# Side-chain replacements in a minibinder against a copper amine oxidase-like N-terminal domain protein

The target is a copper amine oxidase-like N-terminal domain-containing protein from a Bacillota bacterium, possibly represented here by a single domain.

Target sequence: MGVSLTAATKKLFVPARAAFEAKGAAVSFDAADPKNPVLVARKGATEIRVPINTNLAYVNGTAVELDGVAVFTGSGTTYVPQSAVDLIA

The site combines a helix near the target's N-terminus with neighbouring strands and loops. A 91-residue minibinder meets it through its second and third helices.

Starting binder: SPENEALLRLADELARAMRRLRRAIARAGGGISSEVRSVFRSLVAIRRDIRRLIREARRSGNPQEIRSVRILAEQTLETIQDLEEVVRQRQ

The predicted pose of the binder on its target:
């Protein structure tokens, strides 16, 4: 059995801000707890929260497991799995 | 250090995986969809970022930076390998 293109791309890491903005979402960070920053993407009534260093996203508070771990790099860029961006309609 | 050696080894694995994928795409020629080519272009860009980030993490020695780039590289390697499998299945 082979690997589908969809399955192969779910783990594709993308620069979060550019990817979410391309879908019309506004991106911010919630760093109220600096040890546990959260990437926040908003479009219309949808809010996606992605706690950094986790494989979780929260869609209007409902937890969804991602296909990879969101990471914040030393250059200040956040990378998320494509499956996080796909949560925006 | 062991962490630096692991990052360099991972960078080599990524380079080899990208070369295999590029060769597989070339062999498939016109049988490759635009979606596959688009994902390939994304992987090229991400690998370029990973190479820079590895250099920066090694220079800083910051454990969190090293961990972050290792995770990014490992998951990118898996994506490259999966896309190669997708391309080979169309042969």
């Amino acid at each position: 059995m082979g690997v589908s293109l969809t399955a192969a791309t779910k783990k594709l890491f993308v620069p979060a801000r550019a990817a979410f903005e391309a879908k019309g979402a506004a991106v911010s960070f919630d760093a109220a707890d600096p040890k546990n920053p959260v990437l926040v993407a908003r479009k219309g009534a949808t809010e996606i929260r992605v706690p950094i260093n986790t494989n979780l996203a929260y869609v209007n508070g409902t937890a969804v497991e991602l296909d990879g771990v969101a990471v914040f790099t030393g250059s200040g860029t956040t990378y998320v799995p494509q499956s996080a961006v796909d949560l925006i309609a | 250090s062991p962490e630096n050696e692991a990052l360099l080894r991972l960078a080599d694995e990524l380079a080899r995986a990208m070369r295999r994928l590029r060769r597989a795409i070339a062999r498939a020629g016109g049988g490759i969809s635009s979606e596959v080519r688009s994902v390939f272009r994304s992987l090229v860009a991400i690998r370029r970022d990973i190479r820079r980030l590895i250099r920066e993490a090694r220079r800083s020695g910051n454990p969190q930076e090293i961990r972050s780039v290792r995770i990014l590289a490992e998951q990118t390697l898996e994506t490259i390998q999966d896309l190669e499998e997708v391309v080979r299945q169309r042969q």

All structures and binding changes described here are computational predictions rather than experimental observations. Each round makes its replacements in the running best, initially the starting binder, and is compared with it.

## Round 1: p.Glu35Ile

Binder Glu35, in the second helix, grazes target Leu5. With isoleucine, predicted affinity decreases, and the replacement is dropped. The variant has no reliable pose, so contacts cannot explain why a hydrophobic residue fails to help beside a leucine.

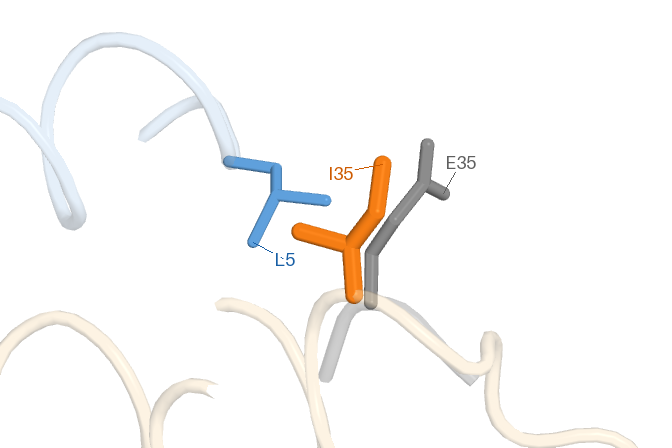
Close-up of p.Glu35Ile near target Leu5, with the old side chain gray, the new one orange and target residues blue. The close-ups each come from a single predicted structure, whose polar contacts are dashed; the discussion ignores those that don't recur across predictions.

## Round 2: p.Gln75Leu

Binder Gln75, in the third helix, rests against target Phe13 and hydrogen-bonds to the backbone of target Val69. The leucine variant is predicted to bind worse and is discarded. Its placement is uncertain, but a leucine side chain cannot hydrogen-bond, which may contribute.

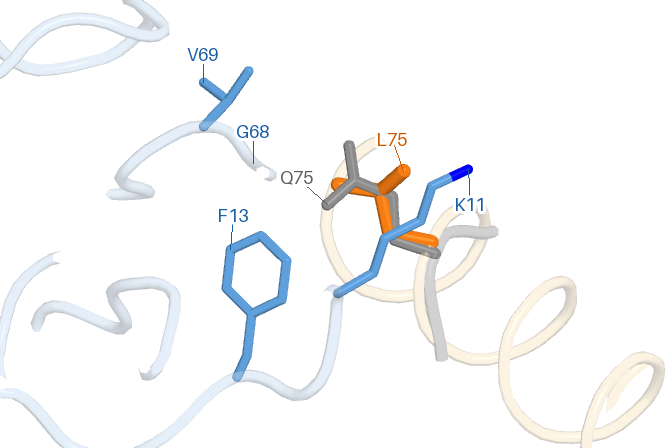
p.Gln75Leu with target Lys11, Phe13, Gly68 and Val69.

## Round 3: p.Ile71Tyr

Binder Ile71, in the third helix, lies against target Val71. The modelled interface improves with tyrosine, giving a new running best. Tyr71 packs against target Phe13, Gly68 and Val69 and hydrogen-bonds to the backbone of target Asp67. A ring with a polar tip probably suits this mixture of hydrophobic surface and loop backbone.

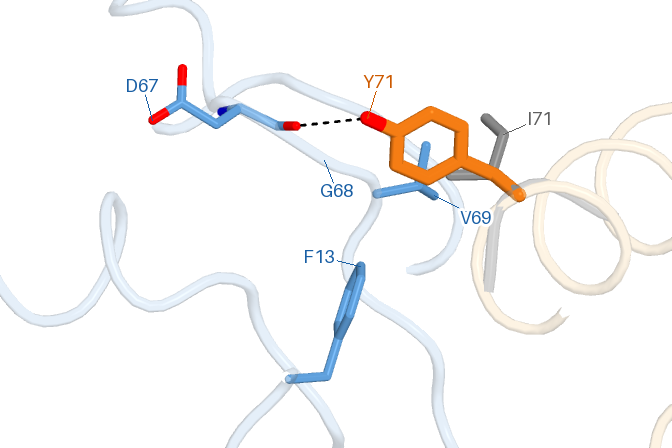
p.Ile71Tyr with target Phe13, Asp67, Gly68 and Val69, the old binder overlaid on the new pose.

## Round 4: p.Val36Ile

Binder Val36, in the second helix, contacts target Leu5. Computed binding goes down with isoleucine, so valine stays. Ile36 still meets Leu5, but binder Ile46 loses target Tyr79 and binder Gln89 loses a hydrogen bond to the target Gly2 backbone. The extra carbon may shift the binder slightly.

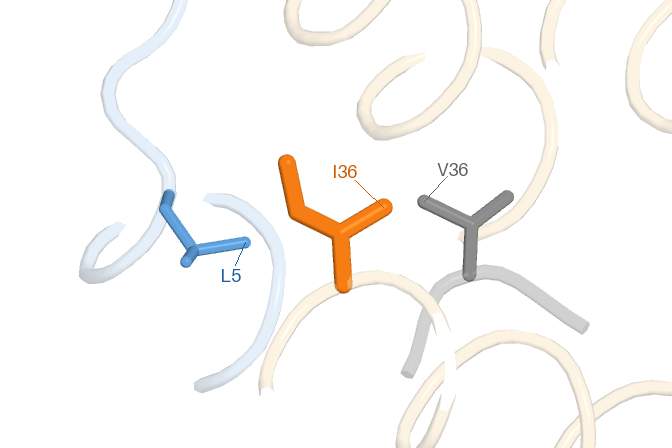
p.Val36Ile beside target Leu5.

## Round 5: p.Asp49Glu

Binder Asp49, in the second helix, packs against target Thr73 and Tyr79 and hydrogen-bonds to the latter. Glutamate is predicted to be damaging and is not kept. Glu49 only brushes Tyr79, and binder Tyr71 loses target Phe13. The charge is unchanged, so the longer chain probably misplaces the carboxylate.

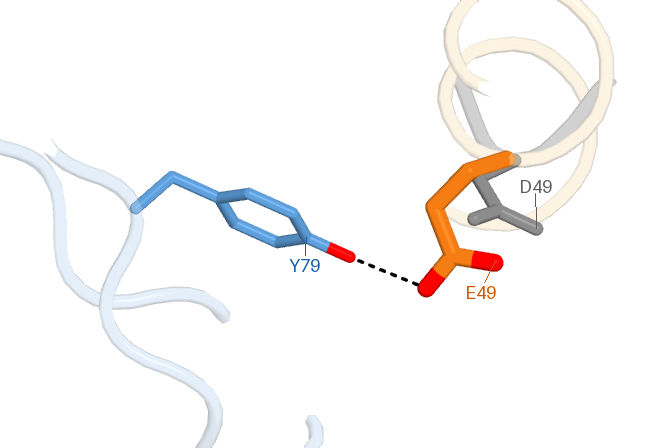
p.Asp49Glu beside target Tyr79, the old binder overlaid on the new pose.

## Round 6: p.Glu35Leu + p.Arg52Gln

In the binder's second helix, Glu35 lightly touches target Leu5, and Arg52 skims target Thr73 and Ser75. Predicted affinity decreases sharply with the pair, and both are dropped. No dependable pose emerges, and the loss cannot be assigned to either replacement alone.

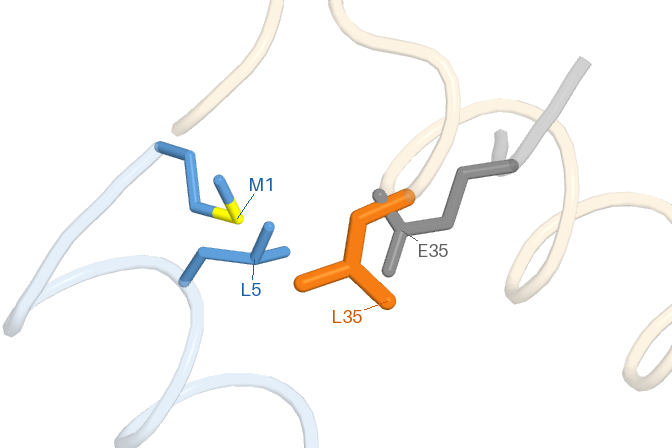
p.Glu35Leu with target Met1 and Leu5.

## Round 7: p.Val39Ile

Binder Val39, in the second helix, sits against target Thr9. The modelled interface deteriorates with isoleucine, and valine is retained. Ile39 reaches target Leu5 as well as Thr9, but binder Ile46 again loses target Tyr79. Added bulk here may compromise the fit farther along the helix.

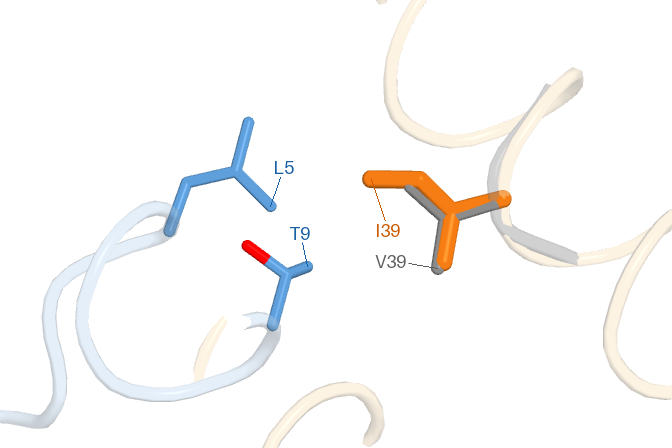
p.Val39Ile with target Leu5 and Thr9, the old binder overlaid on the new pose.

## Round 8: p.Asp49Thr

Binder Asp49 still contacts target Thr73 and hydrogen-bonds to target Tyr79. The threonine variant is predicted to bind far worse and is discarded. It cannot be placed with confidence. Together with the glutamate result, this suggests that both aspartate's carboxylate and its length matter.

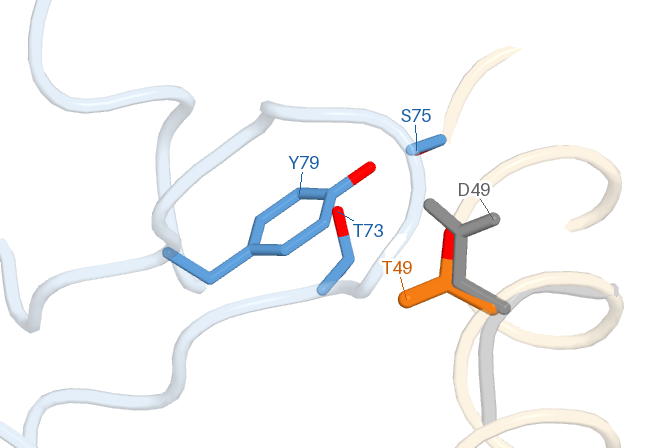
p.Asp49Thr with target Thr73, Ser75 and Tyr79, the variant overlaid on the earlier design's pose.

## Round 9: p.Thr79Gln

Binder Thr79, in the third helix, makes glancing contact with target Ala8, Lys11 and Leu12. Computed binding goes down steeply with glutamine, so threonine stays. The pose is unresolved, though a longer side chain may lack room against the target helix.

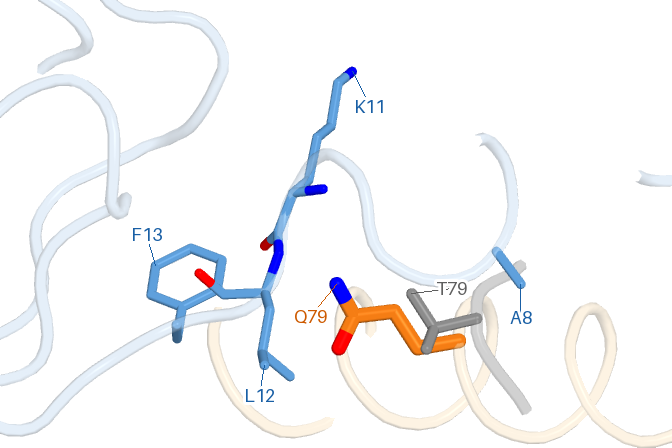
p.Thr79Gln with target Ala8, Lys11, Leu12 and Phe13.

## Round 10: p.Tyr71Trp

Binder Tyr71 contacts target Phe13, Gly68 and Val69 and hydrogen-bonds to the target Asp67 backbone. With tryptophan, predicted affinity decreases, and tyrosine is kept. Trp71 lies against target Asn53 and Val69, giving up Phe13 and the hydrogen bond. The larger ring system apparently cannot sit where tyrosine does.

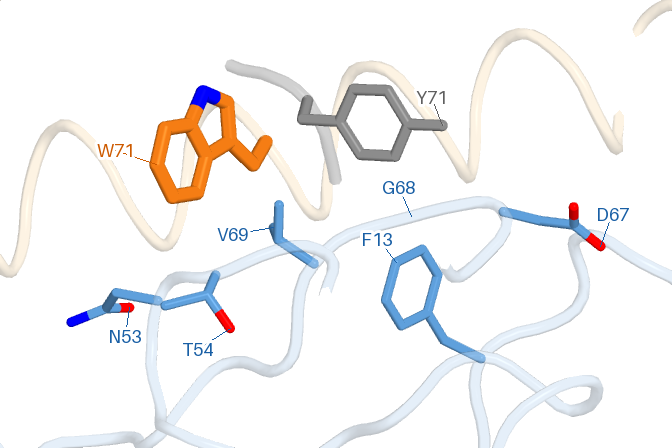
p.Tyr71Trp with target Phe13, Asn53, Asp67, Gly68 and Val69.

## Round 11: p.Glu65Asp

Binder Glu65, early in the third helix, now only grazes target Asn53. Aspartate is predicted to be advantageous and joins the running best. Asp65 brushes target Thr73 and Gly74, while binder Thr79 settles against target Leu12. These modest contact changes do not clearly explain the gain.

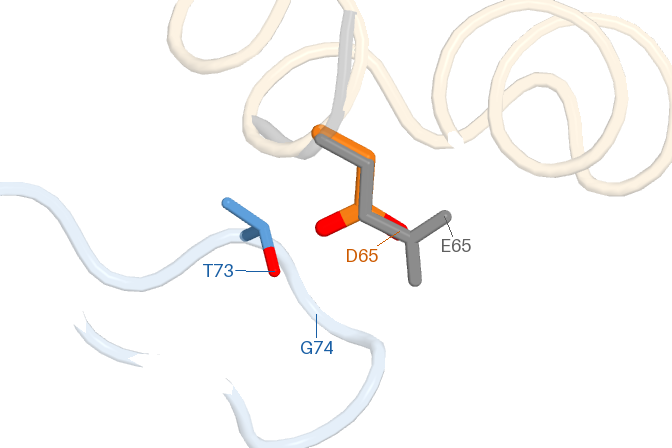
p.Glu65Asp with target Thr73 and Gly74, the old binder overlaid on the new pose.

## Round 12: p.Tyr71Val

Binder Tyr71 now packs against target Phe13, Val69 and Val71, hydrogen-bonding to the Val69 backbone. The modelled interface deteriorates with valine, which is dropped. The new side chain reaches only target Val71, as the original isoleucine did. Binder Gln75 takes over bonding to Val69, but this apparently cannot compensate for the missing ring.

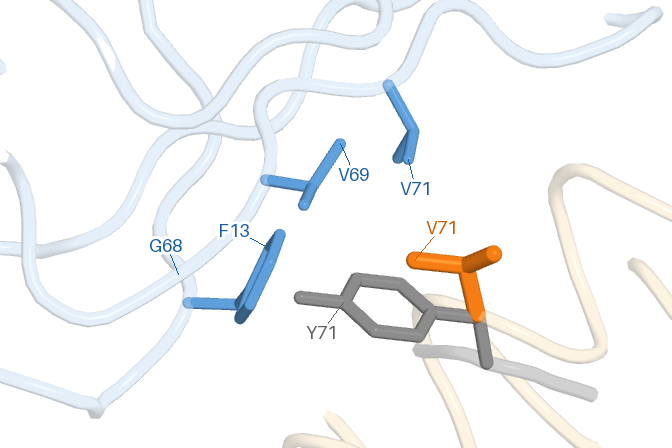
p.Tyr71Val with target Phe13, Gly68, Val69 and Val71.

## Round 13: p.Leu43Trp

Binder Leu43, in the second helix, rests on target Leu12. Tryptophan is predicted to be strongly damaging, so leucine remains. Trp43 contacts target Ala8 and Leu12, while binder Thr79 moves from Leu12 to target Lys11. The bulky ring probably disturbs the close fit around Leu12.

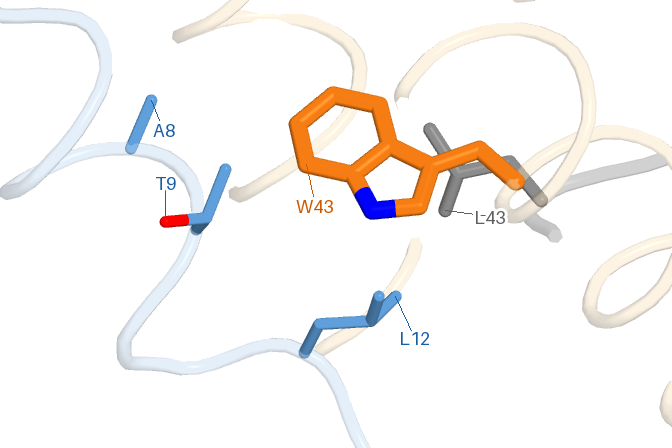
p.Leu43Trp with target Ala8, Thr9 and Leu12.

## Round 14: p.Thr79Trp

Binder Thr79 also rests on target Leu12. With tryptophan, predicted affinity decreases greatly, and the variant is discarded. Trp79 packs against target Ala8 and Leu12 and hydrogen-bonds to the Ala8 backbone, but binder Leu43 loses Leu12. As with glutamine, the position seems to lack space for a larger residue.

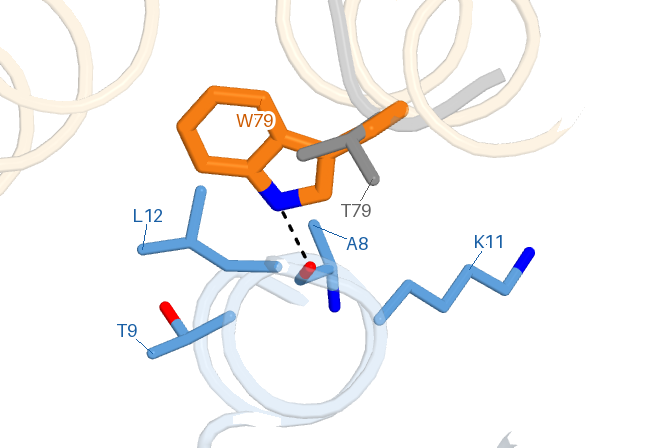
p.Thr79Trp with target Ala8, Thr9, Lys11 and Leu12.

## Round 15: p.Leu83Phe

Binder Leu83, in the third helix, has marginal contact with target Leu5 and Ala8. The phenylalanine variant is predicted to bind much worse and is not kept. No reliable pose is available, so crowding by the rigid ring is only a possibility.

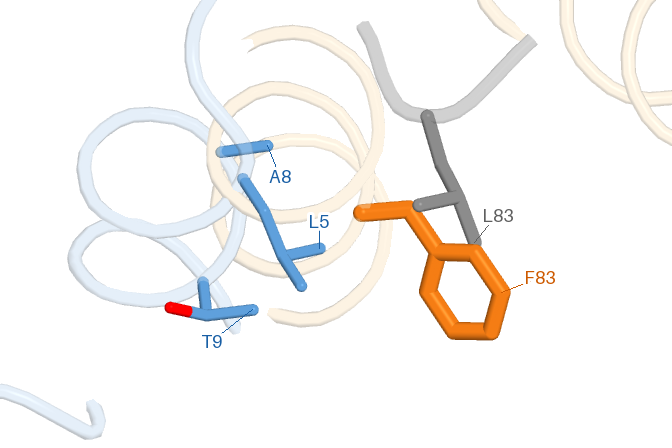
p.Leu83Phe with target Leu5, Ala8 and Thr9, the variant overlaid on the earlier design's pose.

## Round 16: p.Leu53Asp

Binder Leu53, in the second helix, lies against target Thr73. Computed binding goes up markedly with aspartate, giving a new running best. Asp53 keeps that contact and hydrogen-bonds to target Thr73 and Ser75, while binder Arg52 gains a hydrogen bond to target Tyr79. This hydroxyl-rich patch probably suits a carboxylate better than a hydrocarbon.

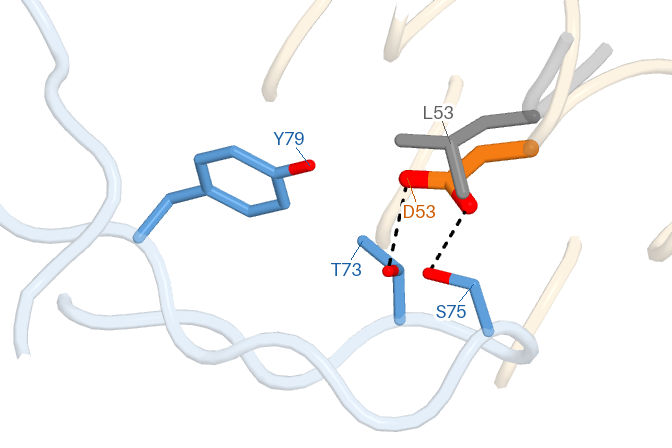
p.Leu53Asp with target Thr73, Ser75 and Tyr79.

## Round 17: p.Ile32Ala + p.Ile46Leu

Binder Ile32 lies in a loop without consistent target contact, and binder Ile46, in the second helix, meets target Tyr79. Predicted affinity increases with the pair, and both are carried forward. Ala32 likewise makes no stable contact, whereas Leu46 reaches target Phe13 as well as Tyr79. Some contacts of binder Val39, Asp49 and Arg52 lapse. Leucine may fit the aromatic pair better, but neither replacement is tested alone.

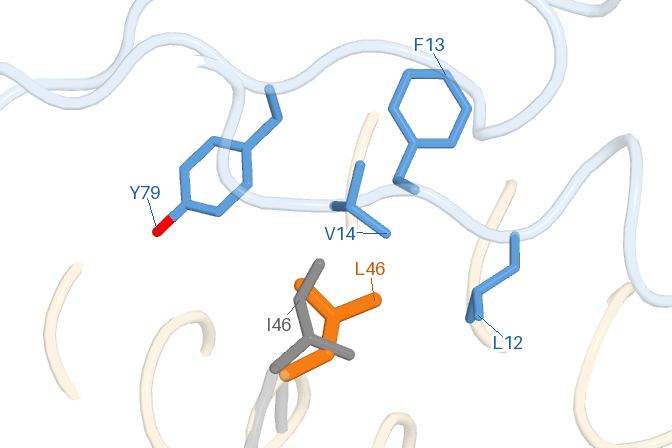
p.Ile46Leu with target Leu12, Phe13, Val14 and Tyr79.

## Round 18: p.Glu35Tyr

Binder Glu35 now packs against target Leu5. Tyrosine is predicted to be tolerated, with essentially no change, so glutamate stays. Tyr35 contacts target Leu5 and Thr9 and hydrogen-bonds to Thr9, and binder Asp49 and Arg52 regain target Tyr79. Why these additions bring no net gain is unclear.

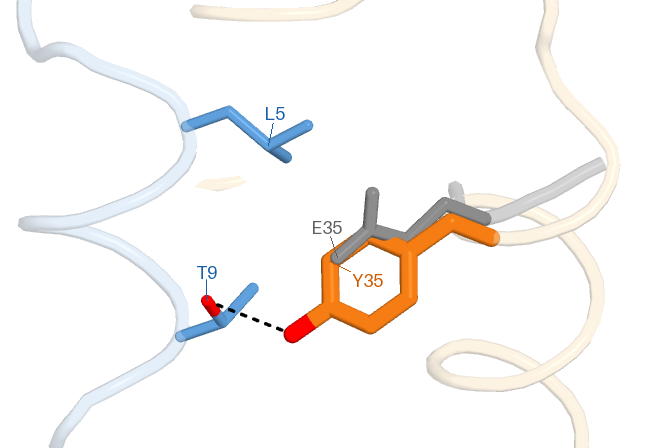
p.Glu35Tyr with target Leu5 and Thr9.

## The final design

The overall best comes from round 17 and carries p.Ile32Ala + p.Ile46Leu + p.Leu53Asp + p.Glu65Asp + p.Ile71Tyr. It is predicted to bind far better than the starting binder, and its interface is modelled with confidence.

Final binder: SPENEALLRLADELARAMRRLRRAIARAGGGASSEVRSVFRSLVALRRDIRRDIREARRSGNPQDIRSVRYLAEQTLETIQDLEEVVRQRQ

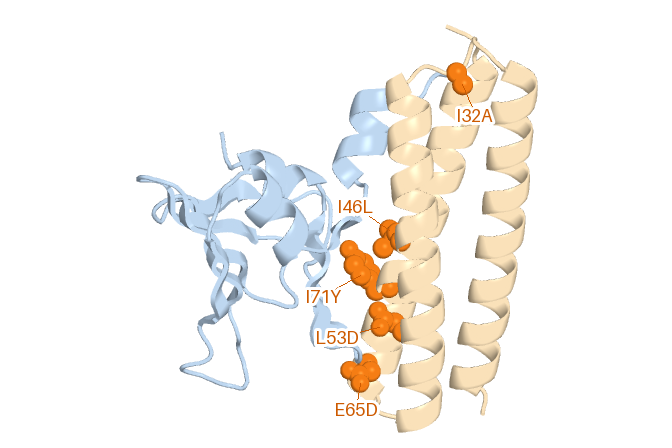
The final complex, with the target pale blue, the binder pale orange and side chains that differ from the start as orange spheres.

## What the target wants from a binder

At target Phe13 and Tyr79, the predictions favor hydrophobic cover from binder Leu46 and Leu72. Beside them they favor tyrosine at binder position 71, whose ring reaches Phe13 while its hydroxyl can meet loop backbone. Isoleucine, valine and tryptophan all fare worse there.

Around target Thr73, Gly74 and Ser75, they favor short acidic side chains: aspartate at binder position 53 above all, and also at 65 and 49, although Asp49 makes no steady contact in the final model. Binder Gln75 is preferred to leucine. Untested contacts include binder Ser68 hydrogen-bonding to the target Phe72 backbone, binder Glu78 and Asp82 forming salt bridges with target Lys11, and binder Val86 covering target Val3 to Leu5.

Along the target helix from Leu5 to Leu12, the predictions favor retaining binder Val36, Val39, Leu43, Thr79 and Leu83, and avoiding added bulk. Every enlargement tried at these positions lowers computed binding, even when the new side chain gains contacts of its own.